The target was a BlaI/MecI/CopY family transcriptional regulator from Sphingomonadales.

Target sequence: MIHRLPRREREVAEIIYAKGEASADDICRALSDPLSNAAVRSMLQRIAAKGMIRRHKVGRKFLYSAVRPCRLAREAALRRISRDYFDGSLACAARALAEMMHRESTAPGIAAAIPRHDAVGGIARR

Starting binder sequence: DEMLERFNEFQIAFNELAKLLIEEIAKENGLSEEEVEELEDIKTRIAMKFIKAFDKAYEKYEKELEENQ

Predicted complex (target, then binder):
Amino acid sequence: MIHRLPRREREVAEIIYAKGEASADDICRALSDPLSNAAVRSMLQRIAAKGMIRRHKVGRKFLYSAVRPCRLAREAALRRISRDYFDGSLACAARALAEMMHRESTAPGIAAAIPRHDAVGGIARR
Amino acid sequence: DEMLERFNEFQIAFNELAKLLIEEIAKENGLSEEEVEELEDIKTRIAMKFIKAFDKAYEKYEKELEENQ
Repeated sequence: MIHRLPRREREVAEIIYAKGEASADDICRALSDPLSNAAVRSMLQRIAAKGMIRRHKVGRKFLYSAVRPCRLAREAALRRISRDYFDGSLACAARALAEMMHRESTAPGIAAAIPRHDAVGGIARR
Repeated sequence: DEMLERFNEFQIAFNELAKLLIEEIAKENGLSEEEVEELEDIKTRIAMKFIKAFDKAYEKYEKELEENQ
């Protein structure tokens, strides 16, 4: 678990986990207490060596992500949360997330695209 | 550690739910890559808030375990 990493390595890993995946430059921009790109890449190598993240190439850049469970495990985790907290309703879980995204949004343009109560029907059919 | 495993499972579920929701929003509104990135940034801010809240709770939990040993 990333909580056992040294403080600065944990900060880097937390950014990756929050974003899903990130480049070294993305991480540099997200750190509140800045580090050089070289320092970030060195930390990424150490975190990867500990098995907490993986690296892959997209075009000419490397992206780093959590070591990710298979699709079936991801789907099972989502169903368990929906069952435990949303009465087994994926639509309820999606509405809750959409509400959080509305509250977190500060720009009115993209906020208009985030559905309110009735507009998550496509997710509900899944 | 049970608390760590539960939070890891929550993070997996959150990321999967966010993926599905953002895909649906992008499809329904014909969003550009830049607009999708804005939605991903919003999701990331929420995820960071959950991580920070968990870190505080886990720190308190570890203190209580030490006191009970």

All structures and binding effects described here were predicted by computation, not measured experimentally.

## Round 1

The binder received I12L+A13G in its first helix. I12 had rested on target P69, R74 and A77, and A13 on target A77 and I81. Predicted binding was stronger, and this design became the baseline. L12 kept the same partners, while G13 only grazed the target. The binder shifted, losing contact with target A18 and bringing its L4 against target R55, H56 and F62. The smaller side chain may have permitted this reseating, but neither change was tested alone.

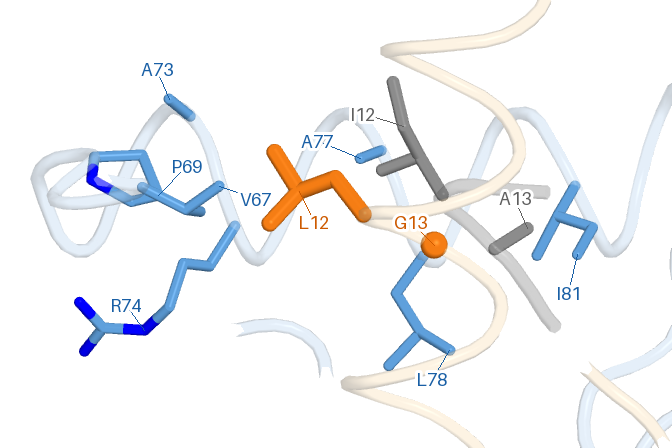
I12L+A13G near target P69, R74, A77 and I81, with old side chains gray, new ones orange and target residues blue. In every panel, a dashed line is a polar contact in that particular model; the text follows the consensus of the predictions, so the two can differ.

## Round 2

F14M+E33Y+R45N+I46K altered both helices. F14 had contacted target L97, and I46 target M100, M101 and E104; E33 and R45 had formed salt bridges with target R4 and E104, respectively. The variant was far inferior by the score. No reliable binding arrangement emerged, possibly because two bridges were removed and a charge faced the methionines.

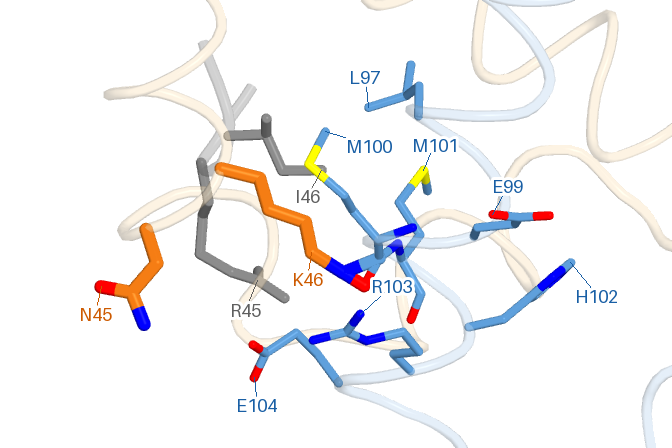
I46K+R45N near target M100, M101 and E104.

## Round 3

L17R+I25V replaced L17, nestled among target L78, A93, A94 and L97, and I25, which touched target A113. Predicted binding was much weaker. The binder could not be placed confidently, plausibly because arginine's charge was poorly suited to that nonpolar pocket.

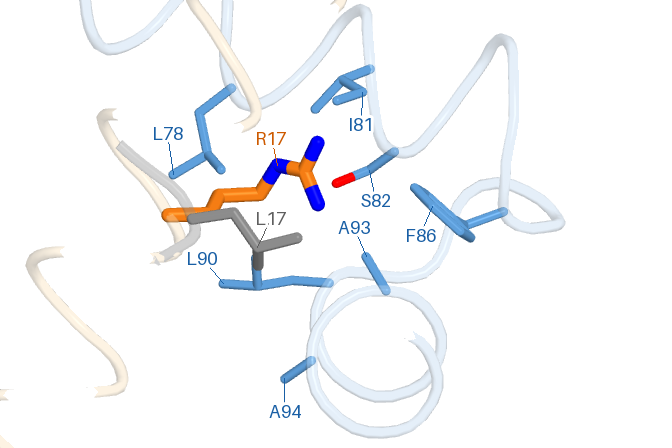
L17R, overlaid on the earlier design's pose, near target L78, A93 and A94.

## Round 4

In I25L+I51M, the outgoing I25 had touched target A113, and I51 target Q45, A48 and A49. The pair was predicted to weaken binding greatly. M51 kept those partners, while L25 moved to target I114, P115 and A119, and binder L31 left target I110. These rearrangements did not clearly explain so large a loss.

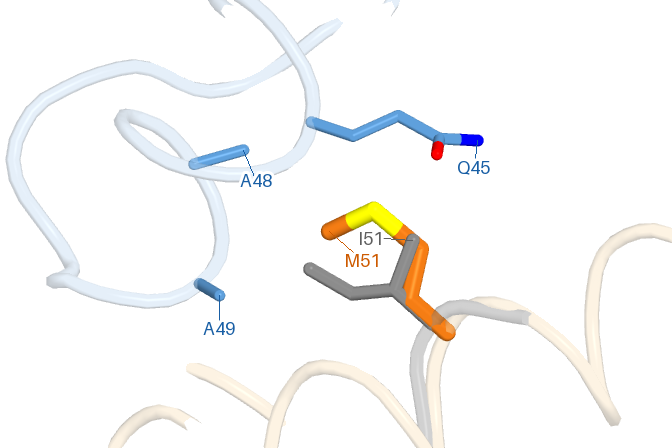
I51M beside target Q45, A48 and A49.

## Round 5

Next came F14Y+A47G+K52E+L65Q. F14 had lain against target L97 and A47 against target A49; K52 had brushed target Q45, and L65 had no lasting partner. The result was superior by the score and became the baseline. Y14 retained L97, G47 barely reached A49, and the other two remained peripheral. Binder L21 gained target M101 and binder F50 gained target M100, suggesting a closer nonpolar fit.

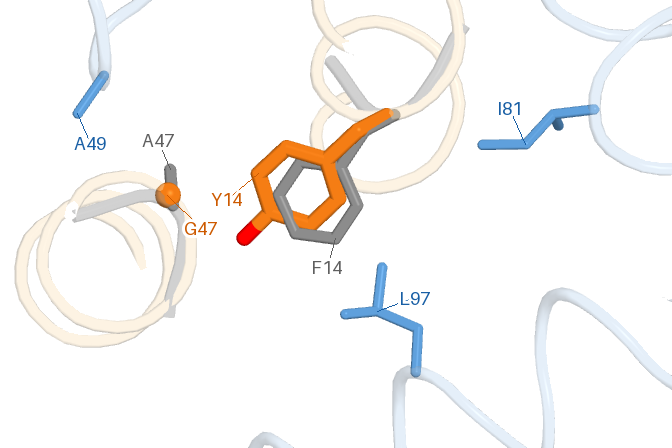
F14Y+A47G near target L97 and A49.

## Round 6

L31Y+I42L+F54Y involved one firm contact, I42 on target M101 and S105. L31 had skimmed target I110 and A113, and F54 target R55. Predicted binding fell far below the baseline. Y31 settled onto I110 and A113, and L42 added target E104. However, binder I25 and N29 lost A113 and binder L39 lost I110, so the bulkier tyrosine may have displaced its neighbors.

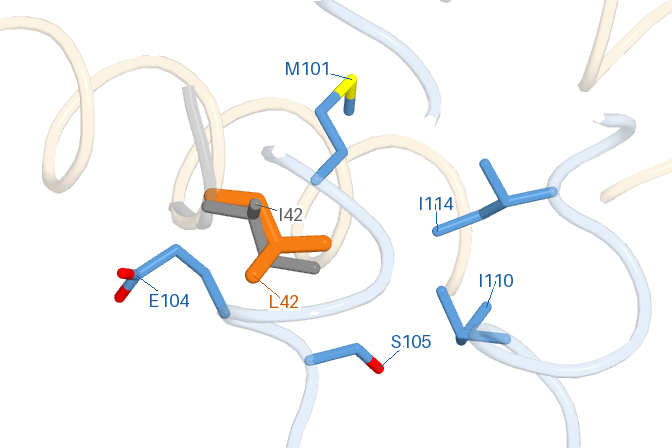
I42L near target M101, E104 and S105.

## Round 7

Before I25A+E35Q+E62Q, I25 had covered target A113, I114 and P115, E35 had touched target I110, and E62 had paired with target K57. These changes were predicted to weaken binding. Q35 kept I110, but A25 reached only P115 and Q62 lost the salt bridge. Less nonpolar coverage and the missing charge pair probably both contributed.

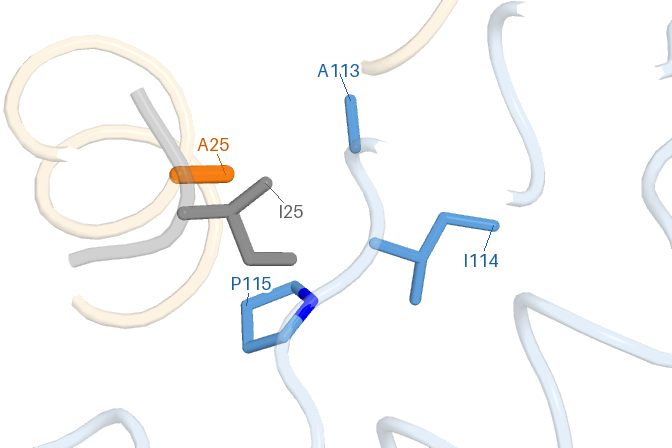
I25A beside target A113, I114 and P115.

## Round 8

L21W+E24H+K49R replaced L21, seated among target L97, A98, M101 and I123; E24, grazing target G122; and K49, salt-bridged to target E104. By the score, the variant was inferior. W21 and R49 kept their partners, and H24 had none. Nearby, binder Y14, L17 and L20 each lost a contact, suggesting that tryptophan crowded the site.

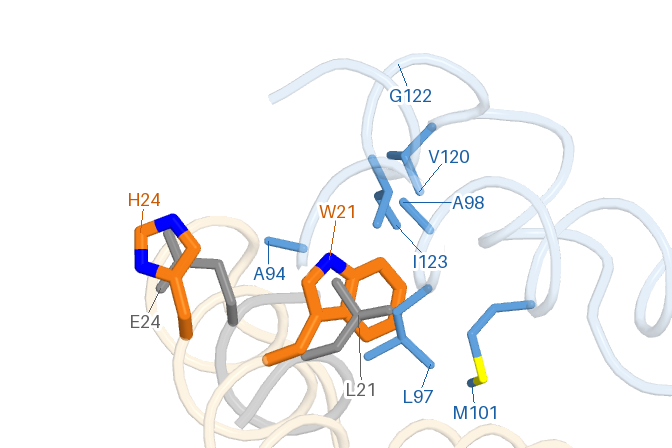
L21W+E24H near target L97, A98, M101, G122 and I123.

## Round 9

Y58N+E62R acted where Y58 had lain against target K57 and F62 and binder E62 had bridged to K57. Predicted binding was weaker. Neither new residue held a steady contact, probably because asparagine lacked the ring's broad surface and arginine shared the lysine's charge.

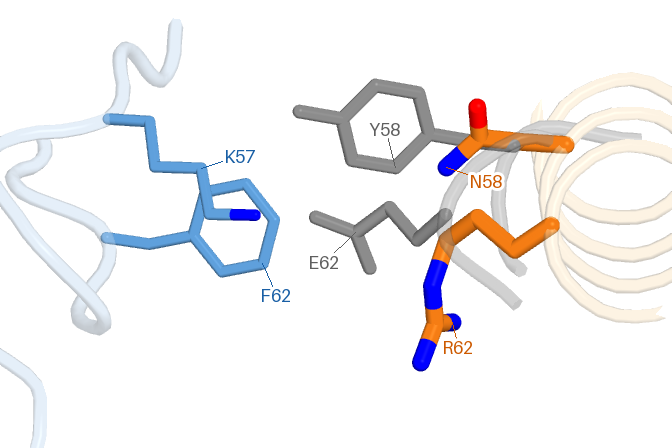
Y58N+E62R near target K57 and F62.

## Round 10

L4E+K49N+Y58I changed three contacts: L4 on target R55, H56 and F62, K49 on target E104, and Y58 on target K57 and F62. The combination was far inferior by the score. E4 formed a salt bridge with R55, but N49 lost its bridge and I58 disengaged. The new charge pair apparently could not offset these losses and the uncovering of F62.

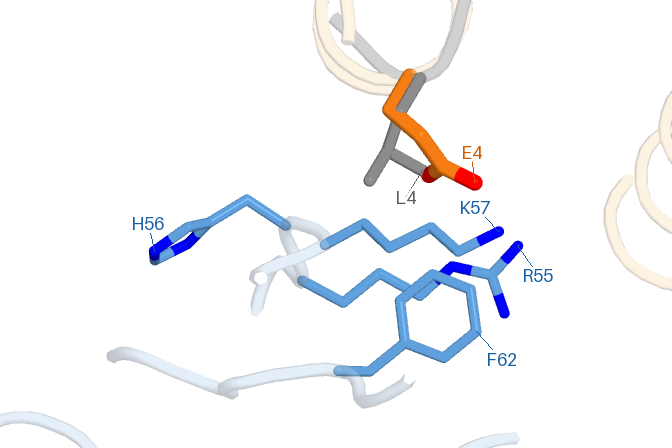
L4E near target R55, H56 and F62.

## Round 11

E5H+L31N+I42Q+R45H followed. E5 had paired with target R54, L31 had skimmed target I110 and A113, and I42 had contacted target M101 and S105. R45 had held target E104 by a salt bridge and a backbone hydrogen bond. The set was predicted to weaken binding severely. No dependable complex was obtained, perhaps because two charged and two nonpolar side chains were lost together.

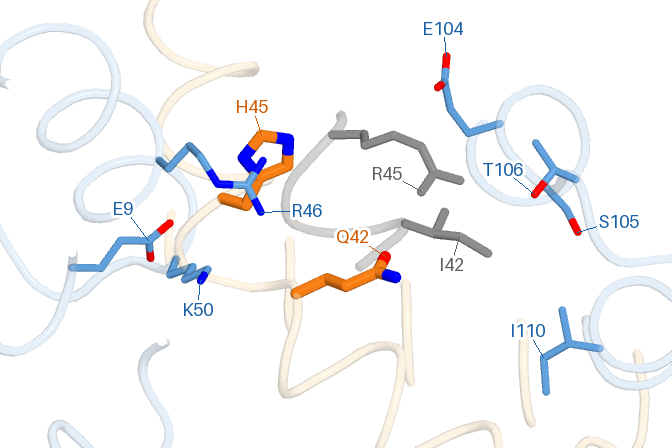
I42Q+R45H, overlaid on the earlier design's pose, near target E104 and S105.

## Round 12

N8D+L39M+M48L replaced N8, which touched target R54 and hydrogen-bonded to the target R55 backbone; L39, on target M101, I110 and I114; and M48, on target R46 and A49. Much weaker binding was predicted. L48 added target Q45, but M39 lost I110 and D8 lost the hydrogen bond, while binder L4 and E5 also shed contacts. Aspartate cannot donate a side-chain hydrogen bond, which may have loosened this end.

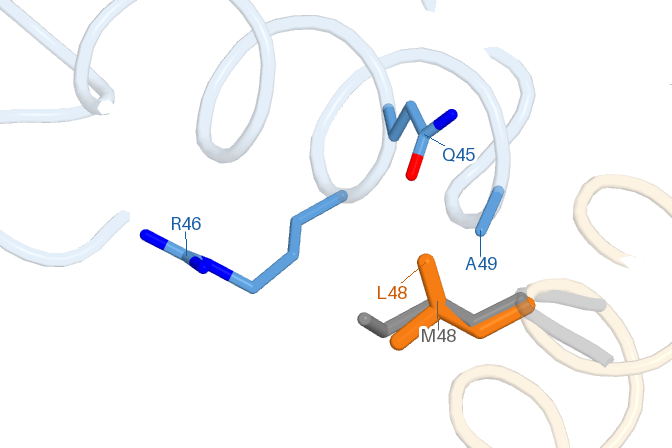
M48L beside target Q45, R46 and A49.

## Round 13

L21R+E62N altered L21, among target L97, A98, M101 and I123, and E62, the partner of target K57. The score rated this design far inferior. Its placement was uncertain, probably because a charge entered a hydrophobic site while a salt bridge was removed.

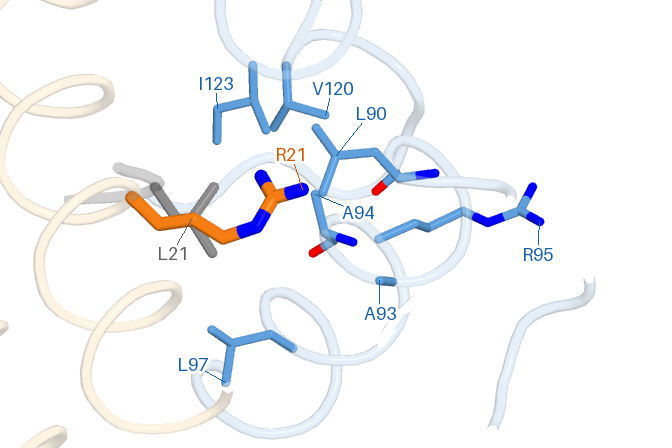
L21R, overlaid on the earlier design's pose, near target A94, L97 and I123.

## Round 14

In E16A+K19E+E23W, E16 had touched target L78 and bridged to target R74, K19 had sat near that same arginine, and E23 had no stable partner. The changes were predicted to strengthen binding and were carried into the baseline. A16 kept L78, while E19 and W23 only brushed target R74 and R126, respectively. Relief of the repulsion between K19 and R74 may have outweighed the lost bridge, although no change was isolated.

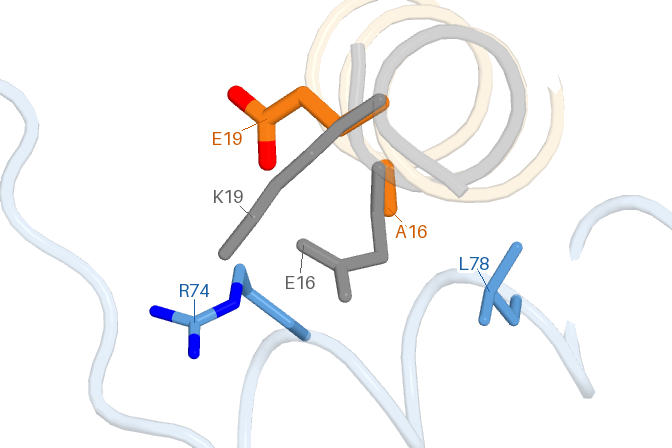
E16A+K19E near target R74 and L78.

## Round 15

N15Y+I46D replaced N15, against target G51, and I46, against target M100, M101 and E104. Predicted binding was far weaker. No trustworthy pose was found. Aspartate probably suited neither the methionines nor the acidic E104, and tyrosine may have lacked room.

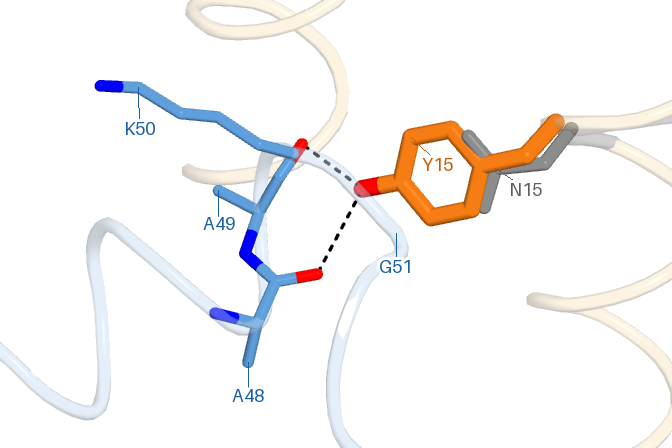
N15Y near target K50 and G51.

## Round 16

L17I+R45K exchanged similar side chains at L17, among target L78, A93, A94 and L97, and R45, bound to target E104. The variant proved far inferior by the score. I17 gained target I81 but lost both alanines, and K45 kept the salt bridge without the backbone hydrogen bond. Shape and bonding geometry apparently mattered beyond hydrophobicity and charge.

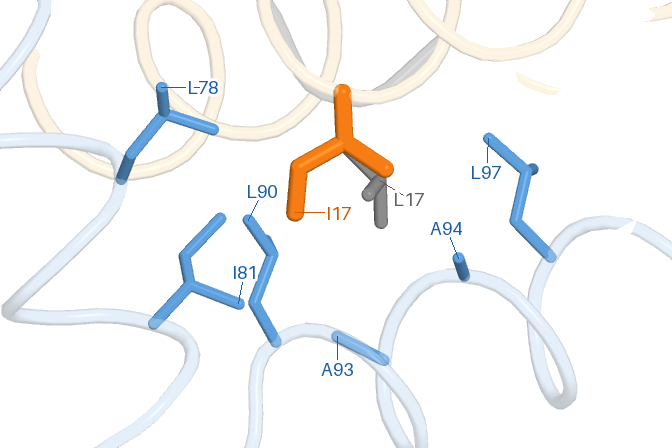
L17I among target L78, I81, A93, A94 and L97.

## Round 17

Before L4I+E19P+E38L+K43S, L4 had contacted target R55, H56 and F62, and K43 had hydrogen-bonded to the target K50 backbone. E19 and E38 had grazed target R74 and I110, respectively. The changes were predicted to weaken binding sharply. The complex could not be modelled confidently. Proline within the first helix was a likely cause, though not a proven one.

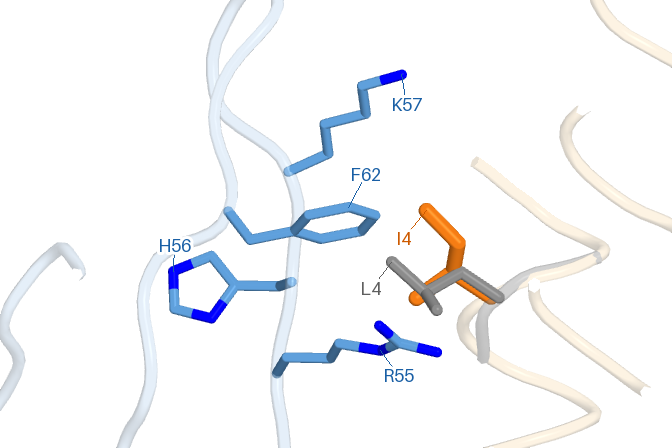
L4I, overlaid on the earlier design's pose, near target R55, H56 and F62.

## Round 18

G13F+I22F+I46W enlarged three residues. G13 had lightly touched target A77, L78 and I81, and I22 target M101, while I46 had rested on target M100, M101 and E104. Predicted binding dropped far below the baseline. Both phenylalanines made firmer contact, but W46 and binder L21 lost M101, and binder F10 lost target I81 and Y85. The large rings probably disrupted the existing fit.

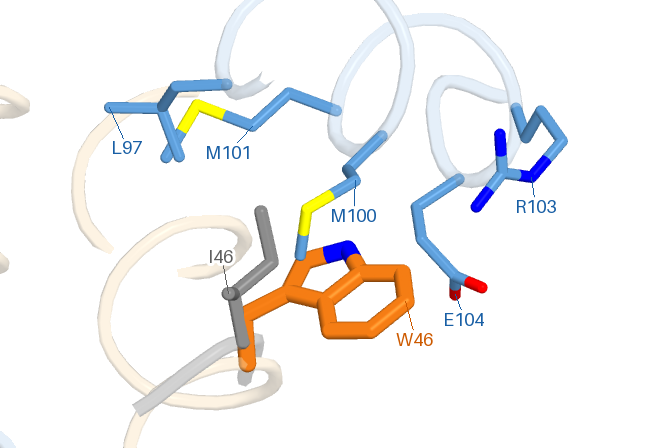
I46W near target M100, M101 and E104.

## Final design and target preferences

The best design came from round 14 and carried I12L+A13G+F14Y+E16A+K19E+E23W+A47G+K52E+L65Q. Its interface was modelled confidently, and its predicted binding was much stronger than that of the starting binder.

Final binder sequence: DEMLERFNEFQLGYNALAELLIWEIAKENGLSEEEVEELEDIKTRIGMKFIEAFDKAYEKYEKEQEENQ

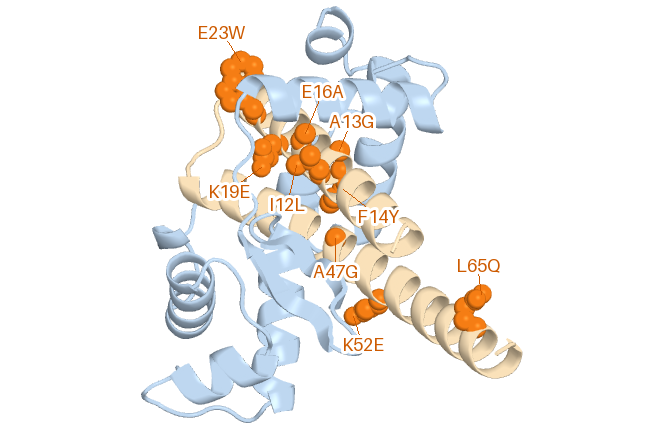
The final complex, with the target pale blue, the binder pale orange and side chains that differ from the start as orange spheres.

Because changes came in groups, preferences at single positions remained inferences. The predictions favored medium-sized aliphatic side chains on the target's nonpolar surface: binder L17 and L21 around target L97, I25 on target A113 to P115, and L39, I42 and I46 around target M101. They also favored binder L4 and the Y58 ring against target F62, and small residues at binder positions 13 and 47.

Among polar contacts, the predictions favored binder R45 and K49 at target E104, E62 opposite target K57, and a hydrogen-bond donor at binder position 8. They disfavored positive charge near target R74, charged or bulky residues at the nonpolar sites, and proline within a helix. Even swaps between leucine and isoleucine at positions 17, 25 and 42 accompanied large predicted losses.